The starting design is a 122-residue nanobody that sits against a helix and neighbouring strands of the UPF0102 protein C0593_11305 from a Marinilabiliales bacterium. All structures and binding outcomes described here come from computation, not experiment.

Target sequence: MAKHLETGKQGENIAADYIASKKYKILARNWTAGHLELDIVAKKDNMLIIVEVKTRSGNLEMYNPAIAVNKQKQRQLIRAANRYILAYNINEEVRFDIISVFINGNEHAISHLEDAFYPTL

Starting nanobody: QVQLVESGGGLVQAGGSLRLSCAASGSISGINSMGWYRQAPGKQRELVAVIYNNGYTIYADSVEGRSTISSDNAKNTVYLQLSSLKPEDTAVYYCNAKRGSGGYLTPDDQYWGQGTQVTVSS

Co-folded model of the target and the binder:
Amino acid sequence: MAKHLETGKQGENIAADYIASKKYKILARNWTAGHLELDIVAKKDNMLIIVEVKTRSGNLEMYNPAIAVNKQKQRQLIRAANRYILAYNINEEVRFDIISVFINGNEHAISHLEDAFYPTL
Amino acid sequence: QVQLVESGGGLVQAGGSLRLSCAASGSISGINSMGWYRQAPGKQRELVAVIYNNGYTIYADSVEGRSTISSDNAKNTVYLQLSSLKPEDTAVYYCNAKRGSGGYLTPDDQYWGQGTQVTVSS
Repeated sequence: MAKHLETGKQGENIAADYIASKKYKILARNWTAGHLELDIVAKKDNMLIIVEVKTRSGNLEMYNPAIAVNKQKQRQLIRAANRYILAYNINEEVRFDIISVFINGNEHAISHLEDAFYPTL
Repeated sequence: QVQLVESGGGLVQAGGSLRLSCAASGSISGINSMGWYRQAPGKQRELVAVIYNNGYTIYADSVEGRSTISSDNAKNTVYLQLSSLKPEDTAVYYCNAKRGSGGYLTPDDQYWGQGTQVTVSS
């Protein structure tokens, strides 16, 4: 296999492999229901984990995961998770996580914020 | 399509080492990452290590510090060096290859080898 010049890996695949390295079981990726989307749906310790992935390239910023997902996006994720729960008859507790992937050439950093926000239903 | 052929498994004493190889063939130009998973009897398949086409690697916590994944582009082959082996490492090891990122991850976007048995005796 000839080595291709550069091309960073997209953040969603990196995030998926990262949580798999932490023994999360991935149930779905890029799940959609109408206009609602979930980046990664995973399971760990009898808990359903909804992971929103934020990929950043170019300049690195100060890490602030709370800025990565605003209130409007949080509401969209909660709605999407509810659709997933109904579609698959989920009874487990639900947790929302944010994974931020910073890519600069061959270097990267991963920030995993567990329990980033709570659904208010 | 992509075919993946693993080799290098076998029986080894605890504390020993093995090198697993995975040769890829077929329509490989779109492959973005290759890696290794393992499955012990009665357990779920779990990630061991992944290497991306840009050289970035990810290791499972259970093998970090005891494993090295590498690639040989000329041979379209990915290697997993395992050392300080423990009985808990006993499993069938599967090579995996994934096409690019972005889309929905489906069976059509990734490929699996048939697996190679690694058995670590105490």

Residues are numbered sequentially along each chain, not by an antibody scheme. In the nanobody's CDR2, Tyr52 packs against target Ile14 and hydrogen-bonds to Asp17, Tyr56 rests on His108, and Ile58 lies over Asp17 and Tyr18. In CDR3, Lys98 forms a salt bridge with target Asp17, while Gly103, Tyr104 and Leu105 meet the Arg29–Asn30 segment. From the framework, Leu47 covers target Ala20 and Ser21, and Glu46 and Asp61 pair with Lys23 and Lys22, respectively.

Every mutation is made in the nanobody. Each mutant is built on, and compared with, the best design so far, called the template.

The first mutant, Lys98Thr/Tyr104Ser, probably suffers a large loss in affinity. Threonine cannot reproduce the lysine's salt bridge to target Asp17, and serine lacks the ring that lay against Arg29 and Asn30. No reliable bound arrangement emerges, and either mutation could be responsible. The template is kept.

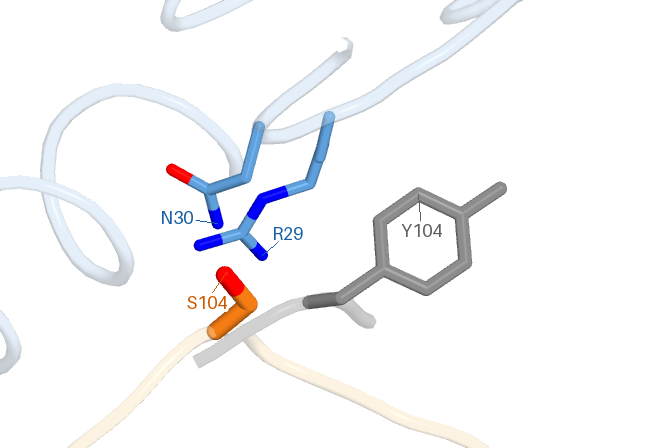
Tyr104Ser beside target Arg29 and Asn30, with the old side chain gray, the new one orange and target residues blue, as in all the close-ups. The close-ups each come from a single predicted structure, whose polar contacts are dashed; the description keeps to bonds found in a majority of the models.

With Val50Phe, the predicted grip on the target is far looser. The CDR2 valine only grazes target Asp17, and the mutant cannot be placed with confidence. A phenyl ring may need more room than this site offers, so valine stays.

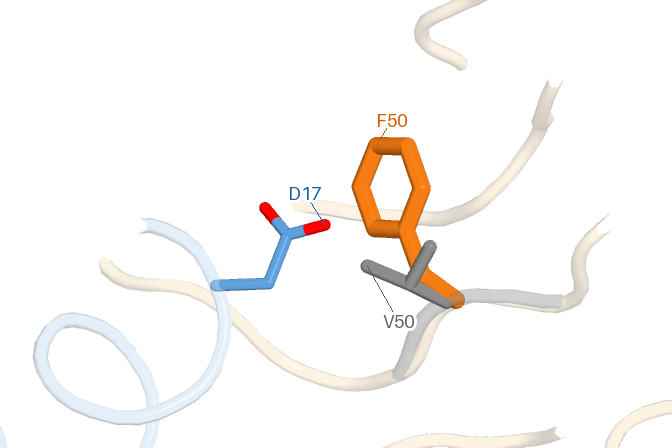
Val50Phe near target Asp17, overlaid on the template's pose.

Tyr56Leu brings a predicted gain in affinity. The tyrosine packed against target His108, whereas leucine touches both His108 and Ile14. The nanobody shifts, and its Tyr104 loses contact with target Asn30. A smaller aliphatic side chain seems to fit better between helix and strand, and this mutant becomes the template.

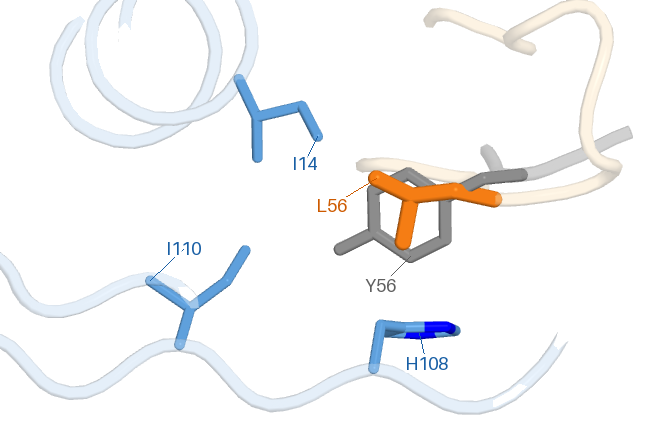
Tyr56Leu with target Ile14, His108 and Ile110.

Carrying Leu105Pro, the nanobody is expected to form a much weaker interaction than the template does. Leu105 by now only brushes target Arg29, and proline makes no lasting contact. So small a change in contacts does not explain the result, although proline's constrained backbone might distort CDR3. Leucine is retained.

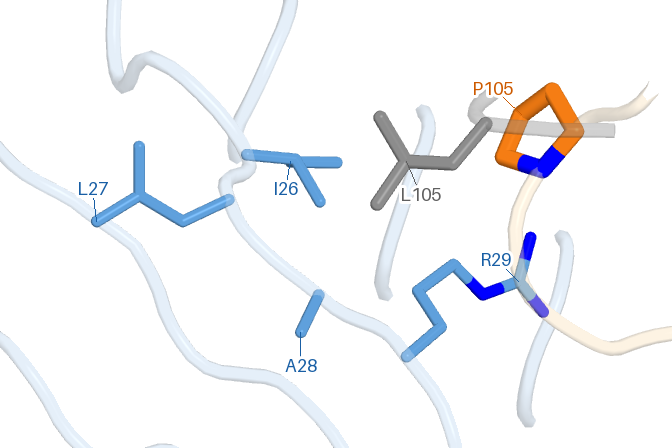
Leu105Pro alongside target Ile26, Leu27, Ala28 and Arg29.

Val50Glu appears, in the model, to impair binding severely. In the current template the valine packs against target Asp17, while the glutamate mutant finds no dependable position. Placing one carboxylate beside another is probably unfavorable, and since phenylalanine also fares badly, size may matter as well as charge. The template stands.

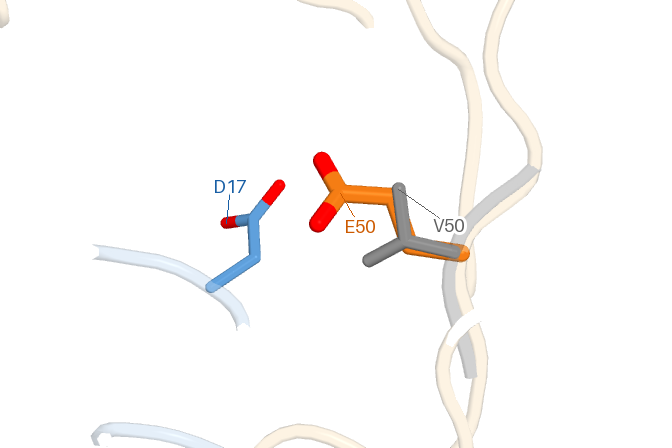
Val50Glu next to target Asp17, superimposed on the template's pose.

For Tyr52Leu, the likely result is a steep fall in affinity. The tyrosine packs against target Ile14 and hydrogen-bonds to Asp17 and the backbone of Asn13. Leucine offers a hydrophobic surface but no side-chain hydrogen bonding, and the modelled complex becomes uncertain. The mutation is dropped.

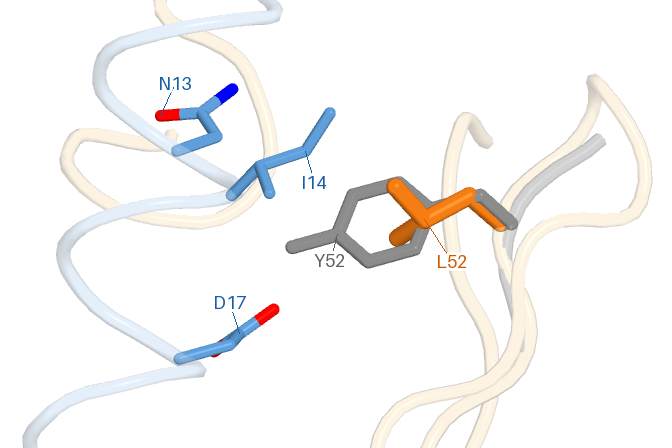
Tyr52Leu with target Asn13, Ile14 and Asp17, laid onto the template's pose.

The Tyr59Ile/Lys98Arg mutant is predicted to hold the target more tightly. Position 59 barely reaches target Ser21 with either side chain. Lys98 has only marginal contact with Asp17 in the template, and arginine restores the salt bridge, plausibly through its longer reach and broad guanidinium group. Nanobody Ile58 also gains contact with target Ile14. The salt bridge is an attractive explanation, but the mutations are not tested separately, and both pass into the new template.

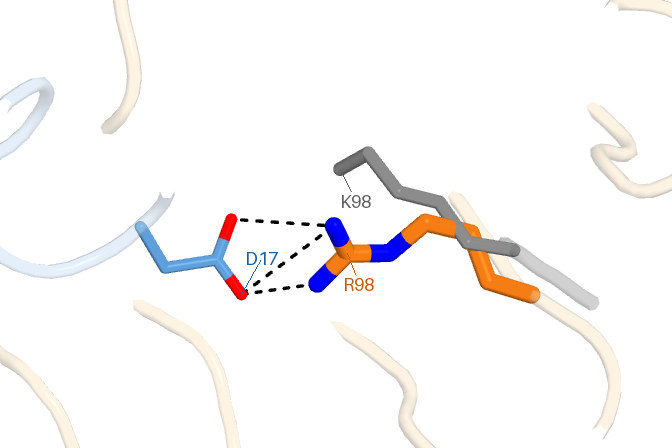
Lys98Arg and target Asp17.

Leu56Ile/Ile58Asn gives a large predicted loss of affinity. Leu56 lay against target Ile14 and His108, and Ile58 against Ile14, Asp17, Tyr18 and Ile110. The mutant moves a branch closer to the backbone at 56 and puts a polar amide into a largely hydrophobic patch at 58. Either could explain why it has no convincing binding mode, and neither is kept.

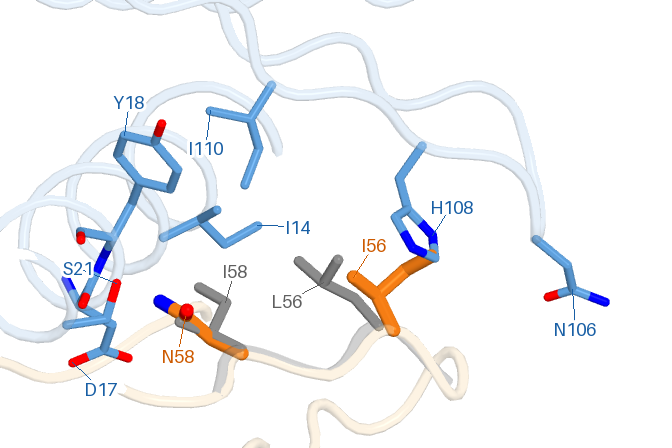
Leu56Ile/Ile58Asn overlaid on the template's pose, among target Ile14, Asp17, Tyr18, Ser21, Asn106, His108 and Ile110.

With Tyr52Phe, the computed interaction is far weaker than the template's. Phenylalanine preserves the ring that packed against target Ile14 and removes only the hydroxyl, yet the nanobody can no longer be positioned reliably. This suggests that the tyrosine's hydrogen bonding around Asp17 and Asn13 is central to its role. Tyrosine remains.

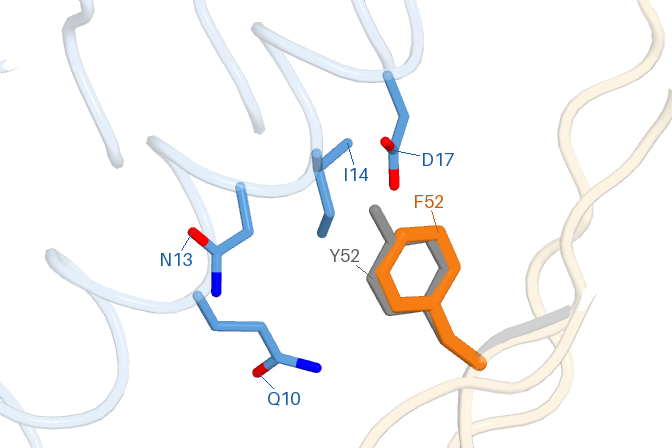
Tyr52Phe superimposed on the template's pose, with target Gln10, Asn13, Ile14 and Asp17.

Tyr52Thr is predicted to damage binding badly. Threonine has a hydroxyl but holds it close to the backbone, probably too far from target Asp17 and Asn13, and has little surface to lay on Ile14. No trustworthy complex results, and the template is unchanged.

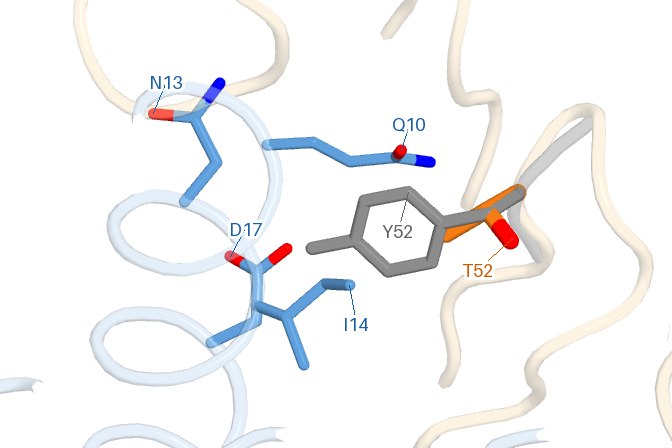
Tyr52Thr laid onto the template's pose, near target Gln10, Asn13, Ile14 and Asp17.

Ile58Met probably costs a great deal of affinity. Methionine still touches target Asp17 and Tyr18 but gives up the isoleucine's contacts with Ile14 and Ile110. The nanobody moves, its Tyr104 meeting target Ala16 and its Tyr52 losing the hydrogen bond to the Asn13 backbone. Hydrophobicity alone seems insufficient here, and the compact, branched isoleucine is kept.

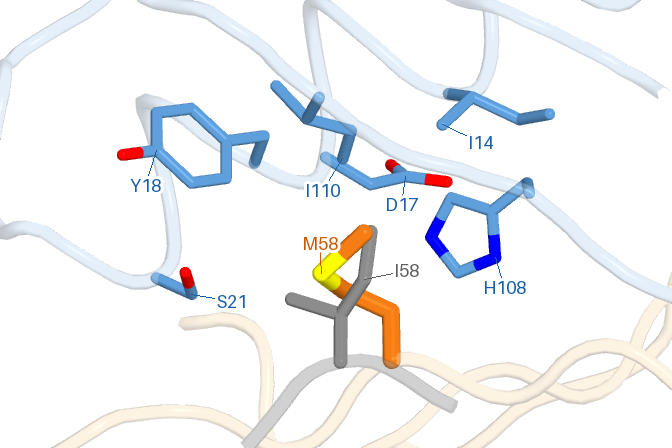
Ile58Met among target Ile14, Asp17, Tyr18, Ser21, His108 and Ile110.

The modelled hold of the Tyr52Lys mutant is much looser. Lysine could in principle pair with target Asp17, but no well-defined complex is found. Its flexible chain is presumably a poor substitute for a rigid ring that covers Ile14 while presenting a hydroxyl to the helix. The template is retained.

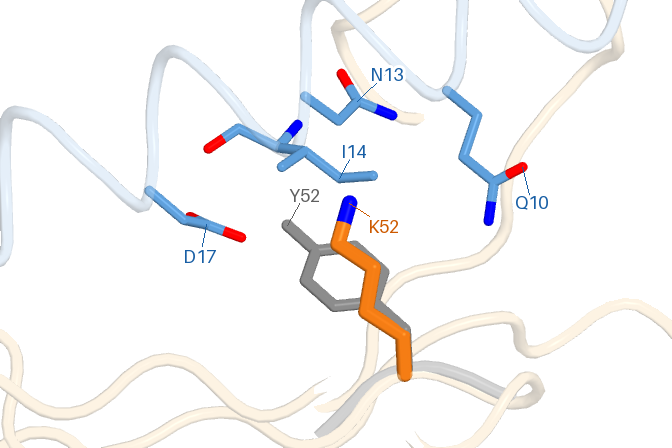
Tyr52Lys with target Gln10, Asn13, Ile14 and Asp17, overlaid on the template's pose.

For Tyr52Asn, predicted affinity drops sharply. The amide can form hydrogen bonds, but it is probably too short to replace the tyrosine's links to target Asn13 and Asp17 or its packing on Ile14. The nanobody's placement is again unresolved, and tyrosine stays.

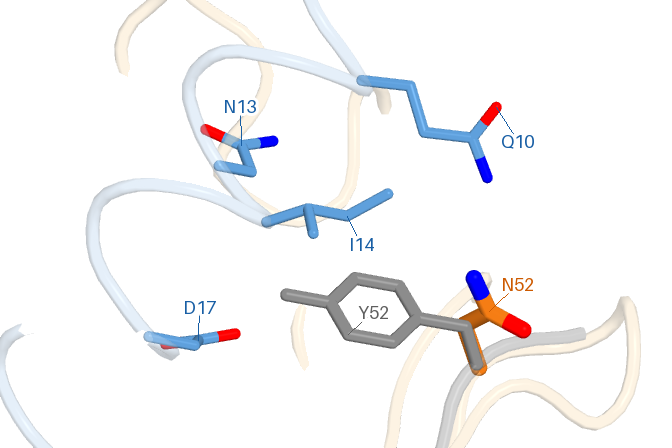
Tyr52Asn superimposed on the template's pose, beside target Gln10, Asn13, Ile14 and Asp17.

Bearing Asn32Asp, the nanobody is expected to bind more strongly than the template. The CDR1 asparagine scarcely touched target Gln10, whereas aspartate forms a hydrogen bond with it. A carboxylate is a strong acceptor, which may secure this contact without adding bulk. Nanobody Tyr52 also gains a hydrogen bond to the backbone of target Ile14, and the mutant becomes the template.

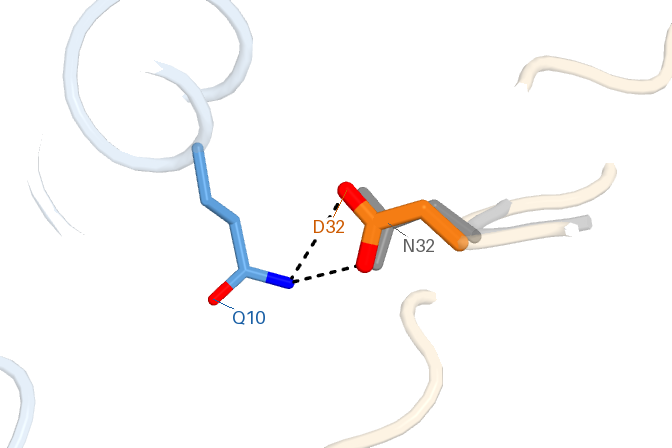
Asn32Asp and target Gln10.

Asp32Tyr/Gly102Leu appears to weaken predicted binding. Tyr32 hydrogen-bonds to target Asn13 in place of Gln10, and Leu102 makes no steady contact where glycine had skimmed Asn13. The nanobody shifts so that its Ser101, Thr106 and Asp108 make polar contacts with target Lys9, while Tyr52 loses its bond to the Ile14 backbone. The new contacts seem not to repay what is lost, though the effects of the two mutations cannot be separated. Neither is carried forward.

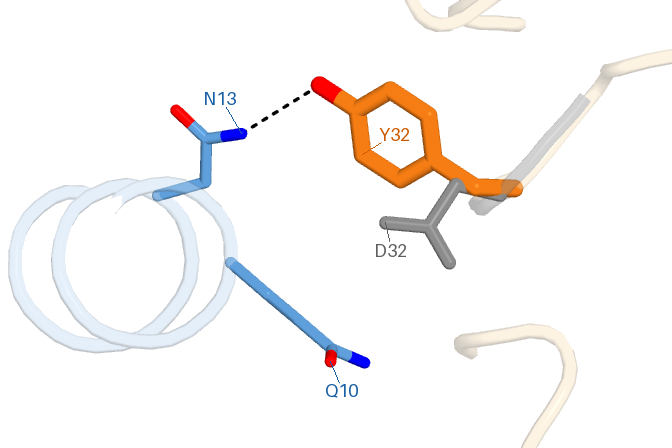
Asp32Tyr with target Gln10 and Asn13.

The best design overall is therefore Asn32Asp/Tyr56Leu/Tyr59Ile/Lys98Arg. It is predicted to bind far better than the starting nanobody, with a confidently modelled interface.

Final nanobody: QVQLVESGGGLVQAGGSLRLSCAASGSISGIDSMGWYRQAPGKQRELVAVIYNNGLTIIADSVEGRSTISSDNAKNTVYLQLSSLKPEDTAVYYCNARRGSGGYLTPDDQYWGQGTQVTVSS

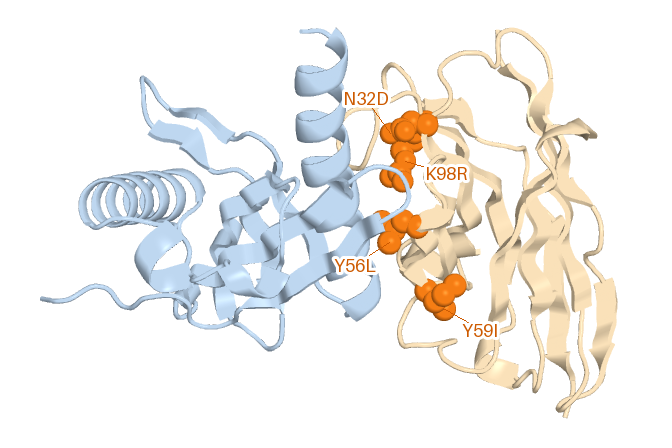
The final complex, with the target pale blue, the nanobody pale orange and side chains that differ from the start shown as orange spheres.

The predictions favor a binder centred on the target helix from Gln10 to Ser21. Around target Asp17, they favor tyrosine at nanobody position 52, supplying both ring and hydroxyl, a small nonpolar valine at 50, and a positive charge at 98, where arginine was adopted together with Ile59. The patch formed by target Ile14, Tyr18, His108 and Ile110 suits branched aliphatic side chains, specifically leucine at 56 and isoleucine at 58. At the edges, nanobody Asp32 provides an acceptor for target Gln10, Asp61 pairs with Lys22, and Tyr104 rests on Ile26.

The predictions argue against replacing nanobody Tyr52, putting a bulky or acidic residue at 50, or introducing methionine at 58 or proline at 105. The paired changes Lys98Thr/Tyr104Ser, Leu56Ile/Ile58Asn and Asp32Tyr/Gly102Leu are also disfavored. New contacts at the rim seem worth having only when the packing and hydrogen bonds around target Ile14 and Asp17 are preserved.